Researcher: The target is 3-ketoacyl-CoA thiolase from an Actinomycetes bacterium, possibly just one domain of it: MTIDWLLRDTAAPSDVAPLSEYLAGSAEGKLMLPFCAACQHPLDLDQLHCDECAHQVRVWQIVEPAGRVTVSIMMNRVDARYVKQEAAYPVIEVSLNSGHRIIVSTSTVSDAPIASGTEVRLEFVQVGTQYIPRIINTAVKG

The starting nanobody, numbered sequentially along its chain, is: QVQLVESGGGLVQPGRSLRLSCAASGYTISYYISAWYRQAPGKQRELVASIAIDGYTYYADSVKGRFTISRDNGKNTVYLQMNSLKPEDTAVYYCNVNARKYWGQGTQVTVSS

Backbone model:
Amino acid sequence: MTIDWLLRDTAAPSDVAPLSEYLAGSAEGKLMLPFCAACQHPLDLDQLHCDECAHQVRVWQIVEPAGRVTVSIMMNRVDARYVKQEAAYPVIEVSLNSGHRIIVSTSTVSDAPIASGTEVRLEFVQVGTQYIPRIINTAVKG
Amino acid sequence: QVQLVESGGGLVQPGRSLRLSCAASGYTISYYISAWYRQAPGKQRELVASIAIDGYTYYADSVKGRFTISRDNGKNTVYLQMNSLKPEDTAVYYCNVNARKYWGQGTQVTVSS
């Protein structure tokens, strides 16, 4: 796994709820995301209650680290405490094949958004002692 | 390729028990939510029970206290122990893995006198 190009180690997520299962999965190269225990509806990472049936128990499982780009923007606001770059960087929403949404950047340096509808896969990169998912950019390498 | 094979269905009298099994291949069930659904004639498929990777179980109200979901990760198999069966439990029972993604072909359970 490679070190993240974008985030400084100070931006590493804390291994506490609700992130514990997510980060444990990432450390093993697996995308762990929550579902409603009652109806199996996919839940956003920080969502505590099911928005389909209101059940209050979340359960976790591995999901396929692949999906389709829904929104891609260039973030011009740079916070030097947490971000290595002085220039704008991509912030991308992916609709995963599992039905989850996740907001990530690219795994390598990028100065451009990714077109909506593009099929993408995720890999994991290191920030401090933690691992986070990033879109595998398909930039051609020599 | 994921395959789920259910077994253990049949015709039984009210008050008896059955144990359904679902053998999975192509997937390691310890990383996924497993569930049993059922569908009676003319009705929509409904969740009966589910078991999460950490062992948390959920049951529909209609079966709570009578049915027990379990799994054996070493055999890659999910079970449904059905006790005190009622005619209302008559349905095709479907094994489900990966949160509604993969389904077995179903096994018929018929409870009648």

Modeller: All structures and binding changes here are computed predictions, not measurements.

Researcher: The first step puts histidine in place of the binder's Tyr58 in CDR2, which lies against target Ala37, Ala38 and His55. It also puts valine in place of Ala99 in CDR3, which touches target Phe35. What happens?

Modeller: Predicted affinity is higher, and both substitutions carry forward. His58 keeps the two alanines but loses His55. Val99 retains Phe35, adds target Gln40 and Gln61, and hydrogen-bonds to Gln61 through its backbone. A few contacts elsewhere disappear. Valine's extra bulk may fill the space better, though neither substitution is tested alone.

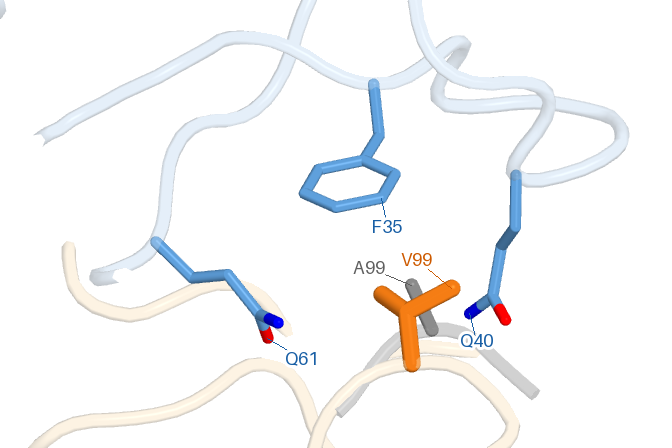
Valine in place of Ala99 near target Phe35, Gln40 and Gln61, with the old side chain gray, the new one orange and target residues blue. The close-ups each come from a single predicted structure, whose polar contacts are dashed; the text counts only contacts that most of the models share.

Researcher: What about phenylalanine in place of Ile33 and glycine in place of Ala52? Ile33, in CDR1, contacts target Phe35, Val59 and Gln61, with a backbone hydrogen bond to Gln61. Ala52, in CDR2, touches Val59.

Modeller: That is a large predicted loss, with no reliable binding pose. The ring may not fit where isoleucine does, and glycine removes a small nonpolar contact.

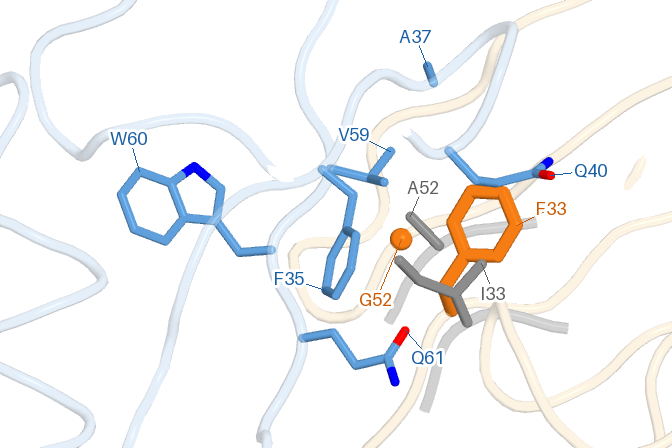
Phenylalanine at 33 and glycine at 52, near target Phe35, Val59 and Gln61.

Researcher: Next come leucine in place of Tyr32, glutamine in place of Tyr56, tryptophan in place of His58 and leucine in place of Arg100. Tyr32 meets target Ile62, Tyr56 covers Val57 and Val59, and His58 touches Ala37 and Ala38. Arg100 contacts Gln40 and hydrogen-bonds to Cys39's backbone.

Modeller: The calculation strongly disfavors the set and cannot place the binder confidently. Losing two aromatic packing surfaces could contribute.

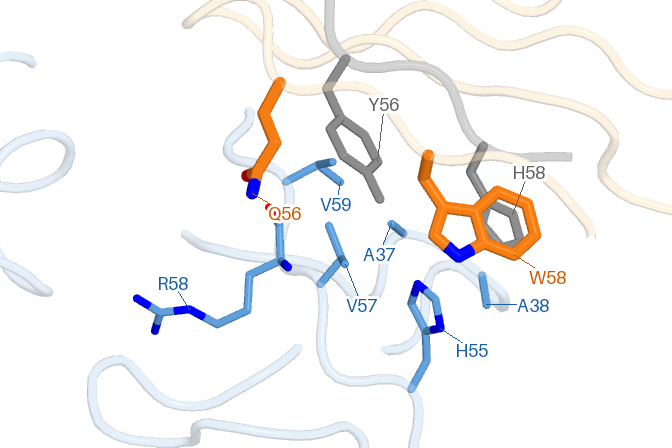
Tryptophan at 58 and glutamine at 56, near target Ala37, Ala38, Val57 and Val59.

Researcher: And aspartate alone in place of Tyr32, the CDR1 residue against target Ile62?

Modeller: It scores far below the best design so far, and the pose becomes uncertain. A short, charged side chain is probably a poor partner for nonpolar isoleucine.

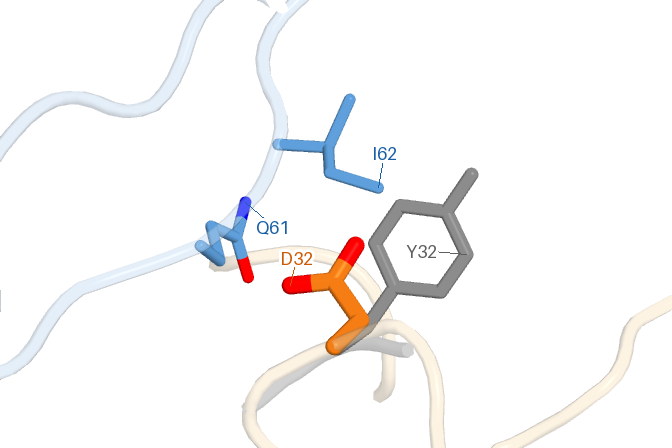
Aspartate at 32, overlaid on the earlier pose beside target Gln61 and Ile62.

Researcher: How does serine fare in place of Ala52, beside target Val59?

Modeller: It is predicted to be tolerated, with essentially no change, so alanine stays. Serine still touches Val59, and the binder's Tyr56 regains contact with target Ala37. There appears to be room for a hydroxyl, but no benefit.

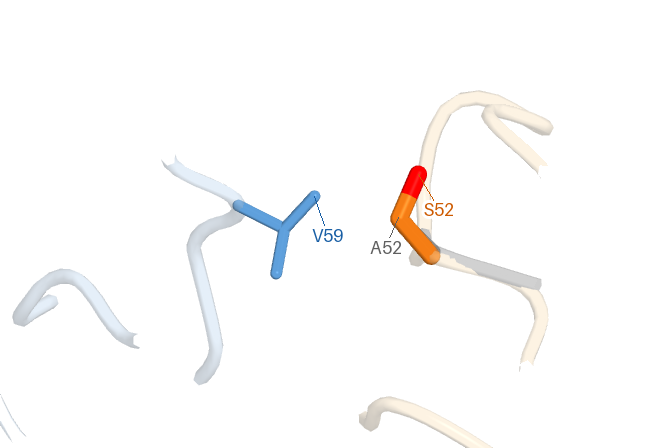
Serine at 52 beside target Val59.

Researcher: Now take asparagine in place of Tyr31, arginine in place of Tyr56, isoleucine in place of Asn96 and tyrosine in place of Arg100. Tyr31 grazes target Gln61 and Ile62, and Asn96 grazes Gln40. Tyr56 covers Val57 and Val59, while Arg100 engages Cys39 and Gln40.

Modeller: Predicted affinity is much lower, and no dependable pose emerges. Putting a charge over the two valines is one possible cause.

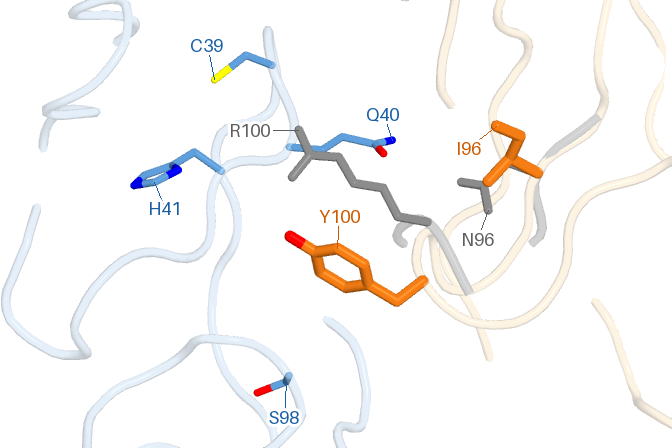
Tyrosine at 100 and isoleucine at 96, overlaid on the earlier pose near target Cys39 and Gln40.

Researcher: What of asparagine in place of Ile33, with leucine in place of Tyr56? Both original residues touch target Val59, with Ile33 also reaching Phe35 and Gln61, and Tyr56 reaching Val57.

Modeller: The pair is predicted to be very damaging, leaving the placement unresolved. Asparagine brings polarity to a largely nonpolar patch, and leucine lacks tyrosine's broad face. Either could matter.

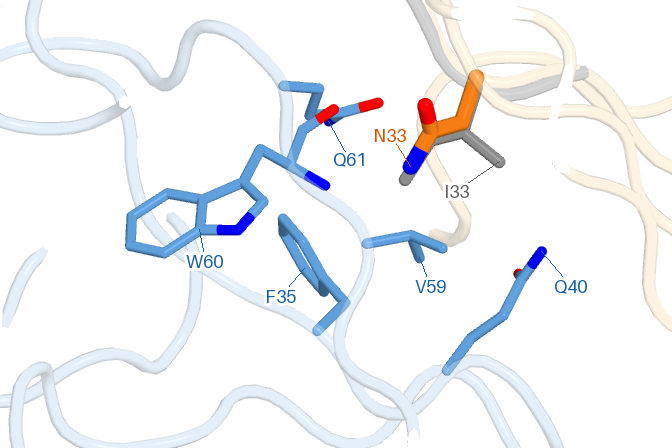
Asparagine at 33, overlaid on the earlier pose near target Phe35, Val59 and Gln61.

Researcher: Consider glycine in place of Tyr32, proline in place of Ala52, alanine in place of Val99 and glutamine in place of Arg100. In order, the originals contact target Ile62; Val59; Phe35, Gln40 and Gln61; and Cys39 and Gln40.

Modeller: A large predicted loss follows, without a trustworthy pose. Glycine and alanine remove packing surface, while proline may strain CDR2.

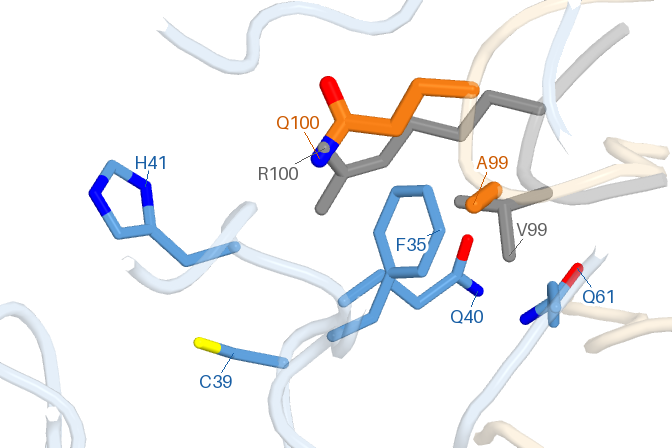
Alanine at 99 and glutamine at 100, near target Phe35, Cys39, Gln40 and Gln61.

Researcher: Another step has valine in place of Ser50, arginine in place of Ile53, tyrosine in place of His58 and arginine in place of Asn98. Ser50 brushes target Ala37 and Gln40, and His58 touches Ala37 and Ala38. Ile53 rests on Gln61, to which Asn98 hydrogen-bonds.

Modeller: This scores far below the best design so far, with no convincing arrangement of the complex. Two long arginines might crowd target Gln61.

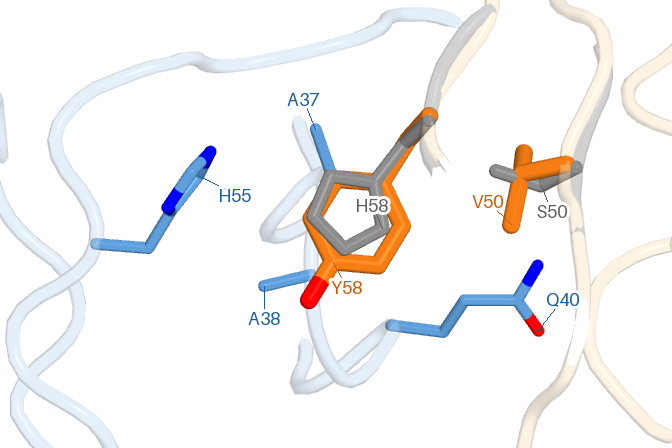
Tyrosine at 58 and valine at 50, overlaid on the earlier pose near target Ala37, Ala38 and Gln40.

Researcher: What if the only substitution is tyrosine in place of Asn98, the CDR3 residue hydrogen-bonded to target Gln61?

Modeller: Predicted affinity is much lower. Tyrosine lies against target Gln61 and Val63 and hydrogen-bonds to Glu64's backbone, but the bond to Gln61 is gone. That suggests the compact amide's pairing is worth more than the added contacts.

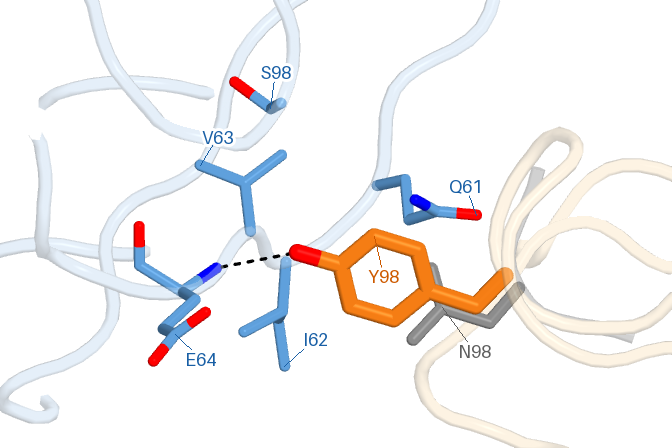
Tyrosine at 98 near target Gln61, Val63 and Glu64.

Researcher: How about valine in place of Ile33 and methionine in place of Ile53? Both isoleucines touch target Gln61, and Ile33 also meets Phe35 and Val59.

Modeller: They are strongly disfavored by the calculation, which finds no secure pose. Both substitutions preserve nonpolar character, so exact shape may matter at one or both positions.

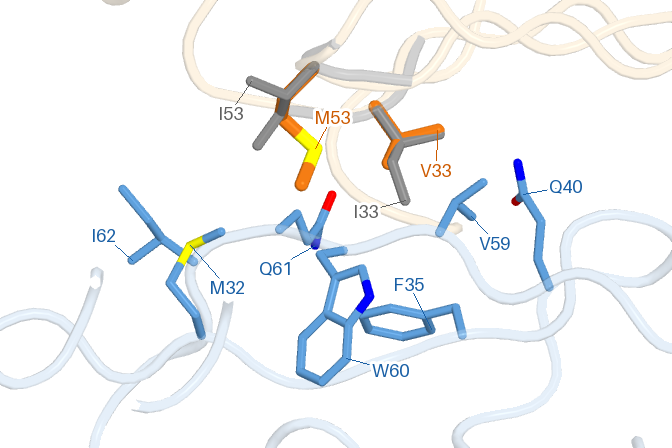
Valine at 33 and methionine at 53, overlaid on the earlier pose near target Phe35, Val59 and Gln61.

Researcher: Then there is valine in place of Tyr31, which skims target Gln61 and Ile62, with tryptophan in place of Tyr56, over Val57 and Val59.

Modeller: The predicted loss is large, and the pose is unreliable. Tryptophan may be too bulky, or Tyr31 may matter more than its light contacts imply.

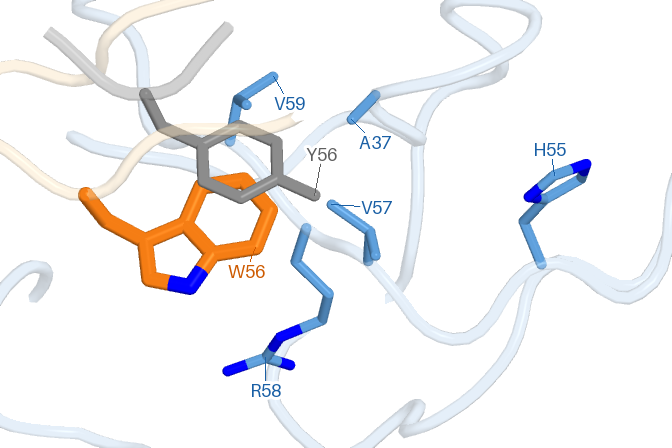
Tryptophan at 56 near target Ala37, Val57 and Val59.

Researcher: What does serine do in place of Ala35, a CDR1 residue just within reach of target Gln40?

Modeller: It is predicted to be advantageous and joins the best design so far. Ser35 hydrogen-bonds to Gln40. The hydroxyl probably helps by giving that amide a partner while adding little bulk.

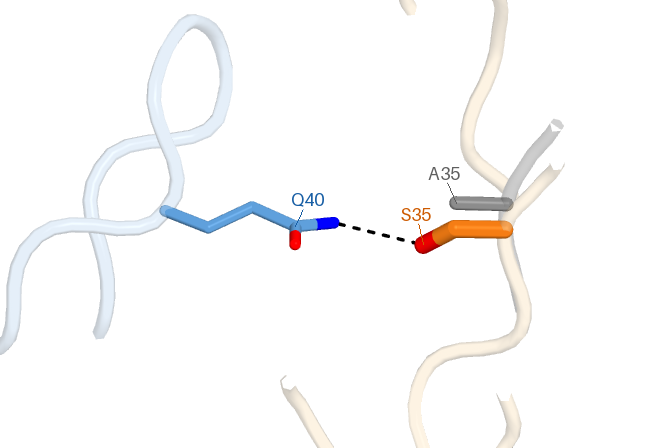
Serine at 35 beside target Gln40.

Researcher: On that background come serine in place of Ile33, phenylalanine in place of Ala52, serine in place of Asn96 and asparagine in place of Lys101. Ile33 contacts target Phe35, Val59 and Gln61, and Ala52 touches Val59. Asn96 and Lys101 only graze Gln40 and Glu64, respectively.

Modeller: Predicted affinity is far lower, with the binder's position uncertain. Shrinking residue 33 while enlarging 52 could spoil the fit around target Val59.

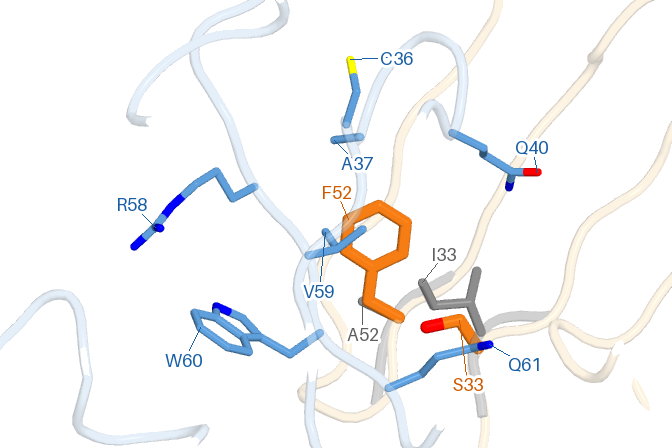
Serine at 33 and phenylalanine at 52, overlaid on the earlier pose near target Val59 and Gln61.

Researcher: What about tryptophan in place of Tyr32, proline in place of Ala52, tyrosine in place of Arg100 and glycine in place of Lys101? Tyr32 meets target Ile62, and Ala52 meets Val59. Arg100 hydrogen-bonds to the backbone of Cys39 and Gln40, and Lys101 brushes Glu64.

Modeller: Together they are predicted to be highly damaging, and no credible pose remains. Lost hydrogen bonds or altered loop shapes are plausible causes.

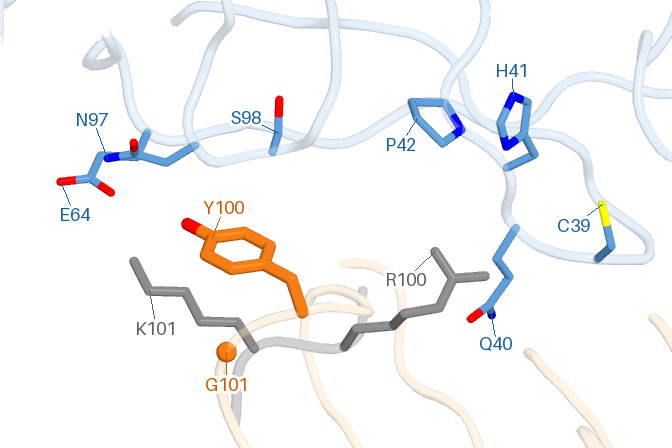
Tyrosine at 100 and glycine at 101, overlaid on the earlier pose near target Cys39, Gln40 and Glu64.

Researcher: Suppose tyrosine goes in place of His58, against target Ala37 and Ala38, and proline in place of Val99. That valine touches Phe35, Gln40 and Gln61, with a backbone bond to Gln61.

Modeller: The variant scores far below the best design so far and has no settled pose. The starting design accommodates Tyr58, so suspicion falls on proline, which restricts the backbone and cannot donate a hydrogen bond.

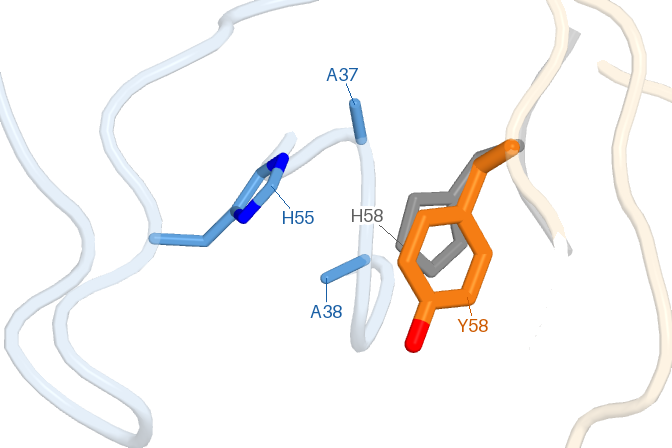
Tyrosine at 58 near target Ala37, Ala38 and His55.

Researcher: Now take aspartate in place of Thr28, leucine in place of Ile29, glycine in place of Ile53 and arginine in place of Asp54. Only Ile53 has a steady contact, with target Gln61.

Modeller: This is a predicted gain, and all four carry forward. Arg54, in CDR2, lies against target Glu21 and forms a salt bridge with it. Gly53 only brushes target Trp60, while Asp28 and Leu29 make no lasting contact. The charge pair is the likeliest explanation, perhaps helped by glycine's flexibility, but its effect is not isolated.

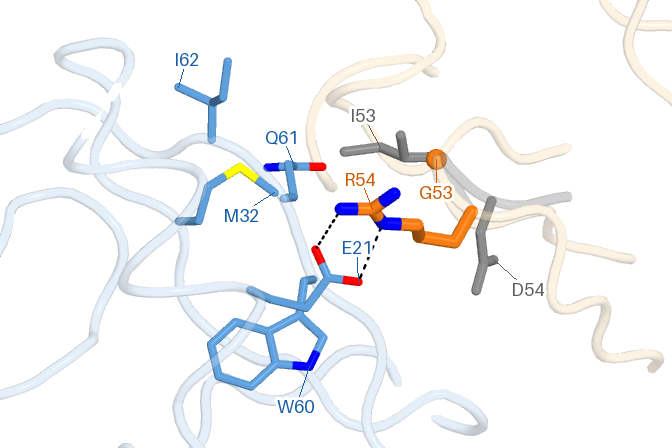
Glycine at 53 and arginine at 54, near target Glu21, Trp60 and Gln61.

Researcher: And leucine in place of Ile33, with asparagine in place of Val99? Both originals touch target Phe35 and make backbone hydrogen bonds to Gln61, and Ile33 also packs against Val59 and Gln61.

Modeller: The calculation heavily disfavors the pair and gives no firm pose, so neither is kept. Different branching at 33 and polarity at 99 may both disturb packing around target Phe35.

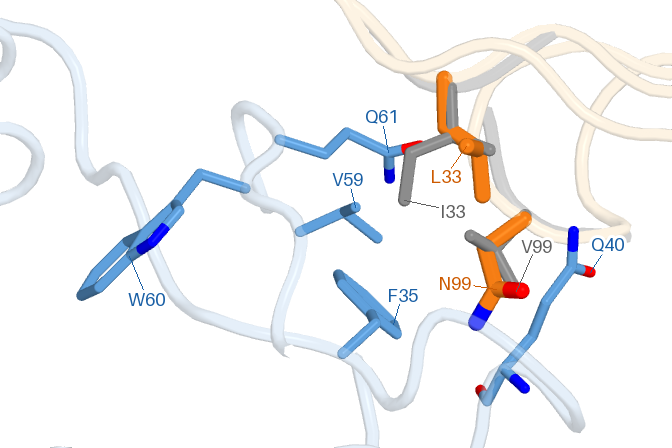
Leucine at 33 and asparagine at 99, overlaid on the earlier pose near target Phe35, Val59 and Gln61.

Researcher: Which design is best overall?

Modeller: The one carrying Asp28, Leu29, Ser35, Gly53, Arg54, His58 and Val99. Its interface is confidently modelled, and its predicted affinity is far higher than the starting design's. Its sequence is: QVQLVESGGGLVQPGRSLRLSCAASGYDLSYYISSWYRQAPGKQRELVASIAGRGYTHYADSVKGRFTISRDNGKNTVYLQMNSLKPEDTAVYYCNVNVRKYWGQGTQVTVSS

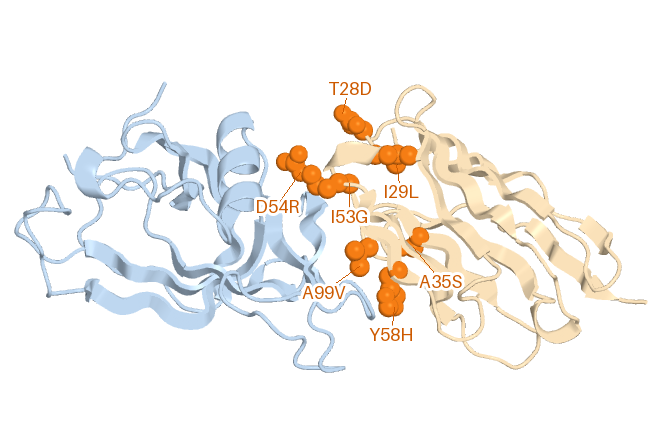
The final complex, with the target pale blue, the binder pale orange and side chains that differ from the start as orange spheres.

Researcher: What does this target want from a binder?

Modeller: The predictions favor close nonpolar packing on the target's strands: Ile33 and Val99 against Phe35, Tyr56 over Val57 and Val59, a small residue at 52 beside Val59, and Tyr31 and Tyr32 by Ile62. His58 covers the target's Ala37 and Ala38.

They also favor hydrogen-bond partners for two target glutamines. Gln61 pairs with the binder's Asn98 and the backbone at 33 and 99, while Gln40 pairs with Ser35 and framework Tyr37. A positive side chain at 54 appears to suit target Glu21.

The clearest things to avoid are aspartate at 32 and tyrosine at 98, each strongly disfavored on its own. Every variant replacing Ile33, Tyr56 or Arg100 also shows a large predicted loss, but always alongside other substitutions, so the case for keeping those is less certain.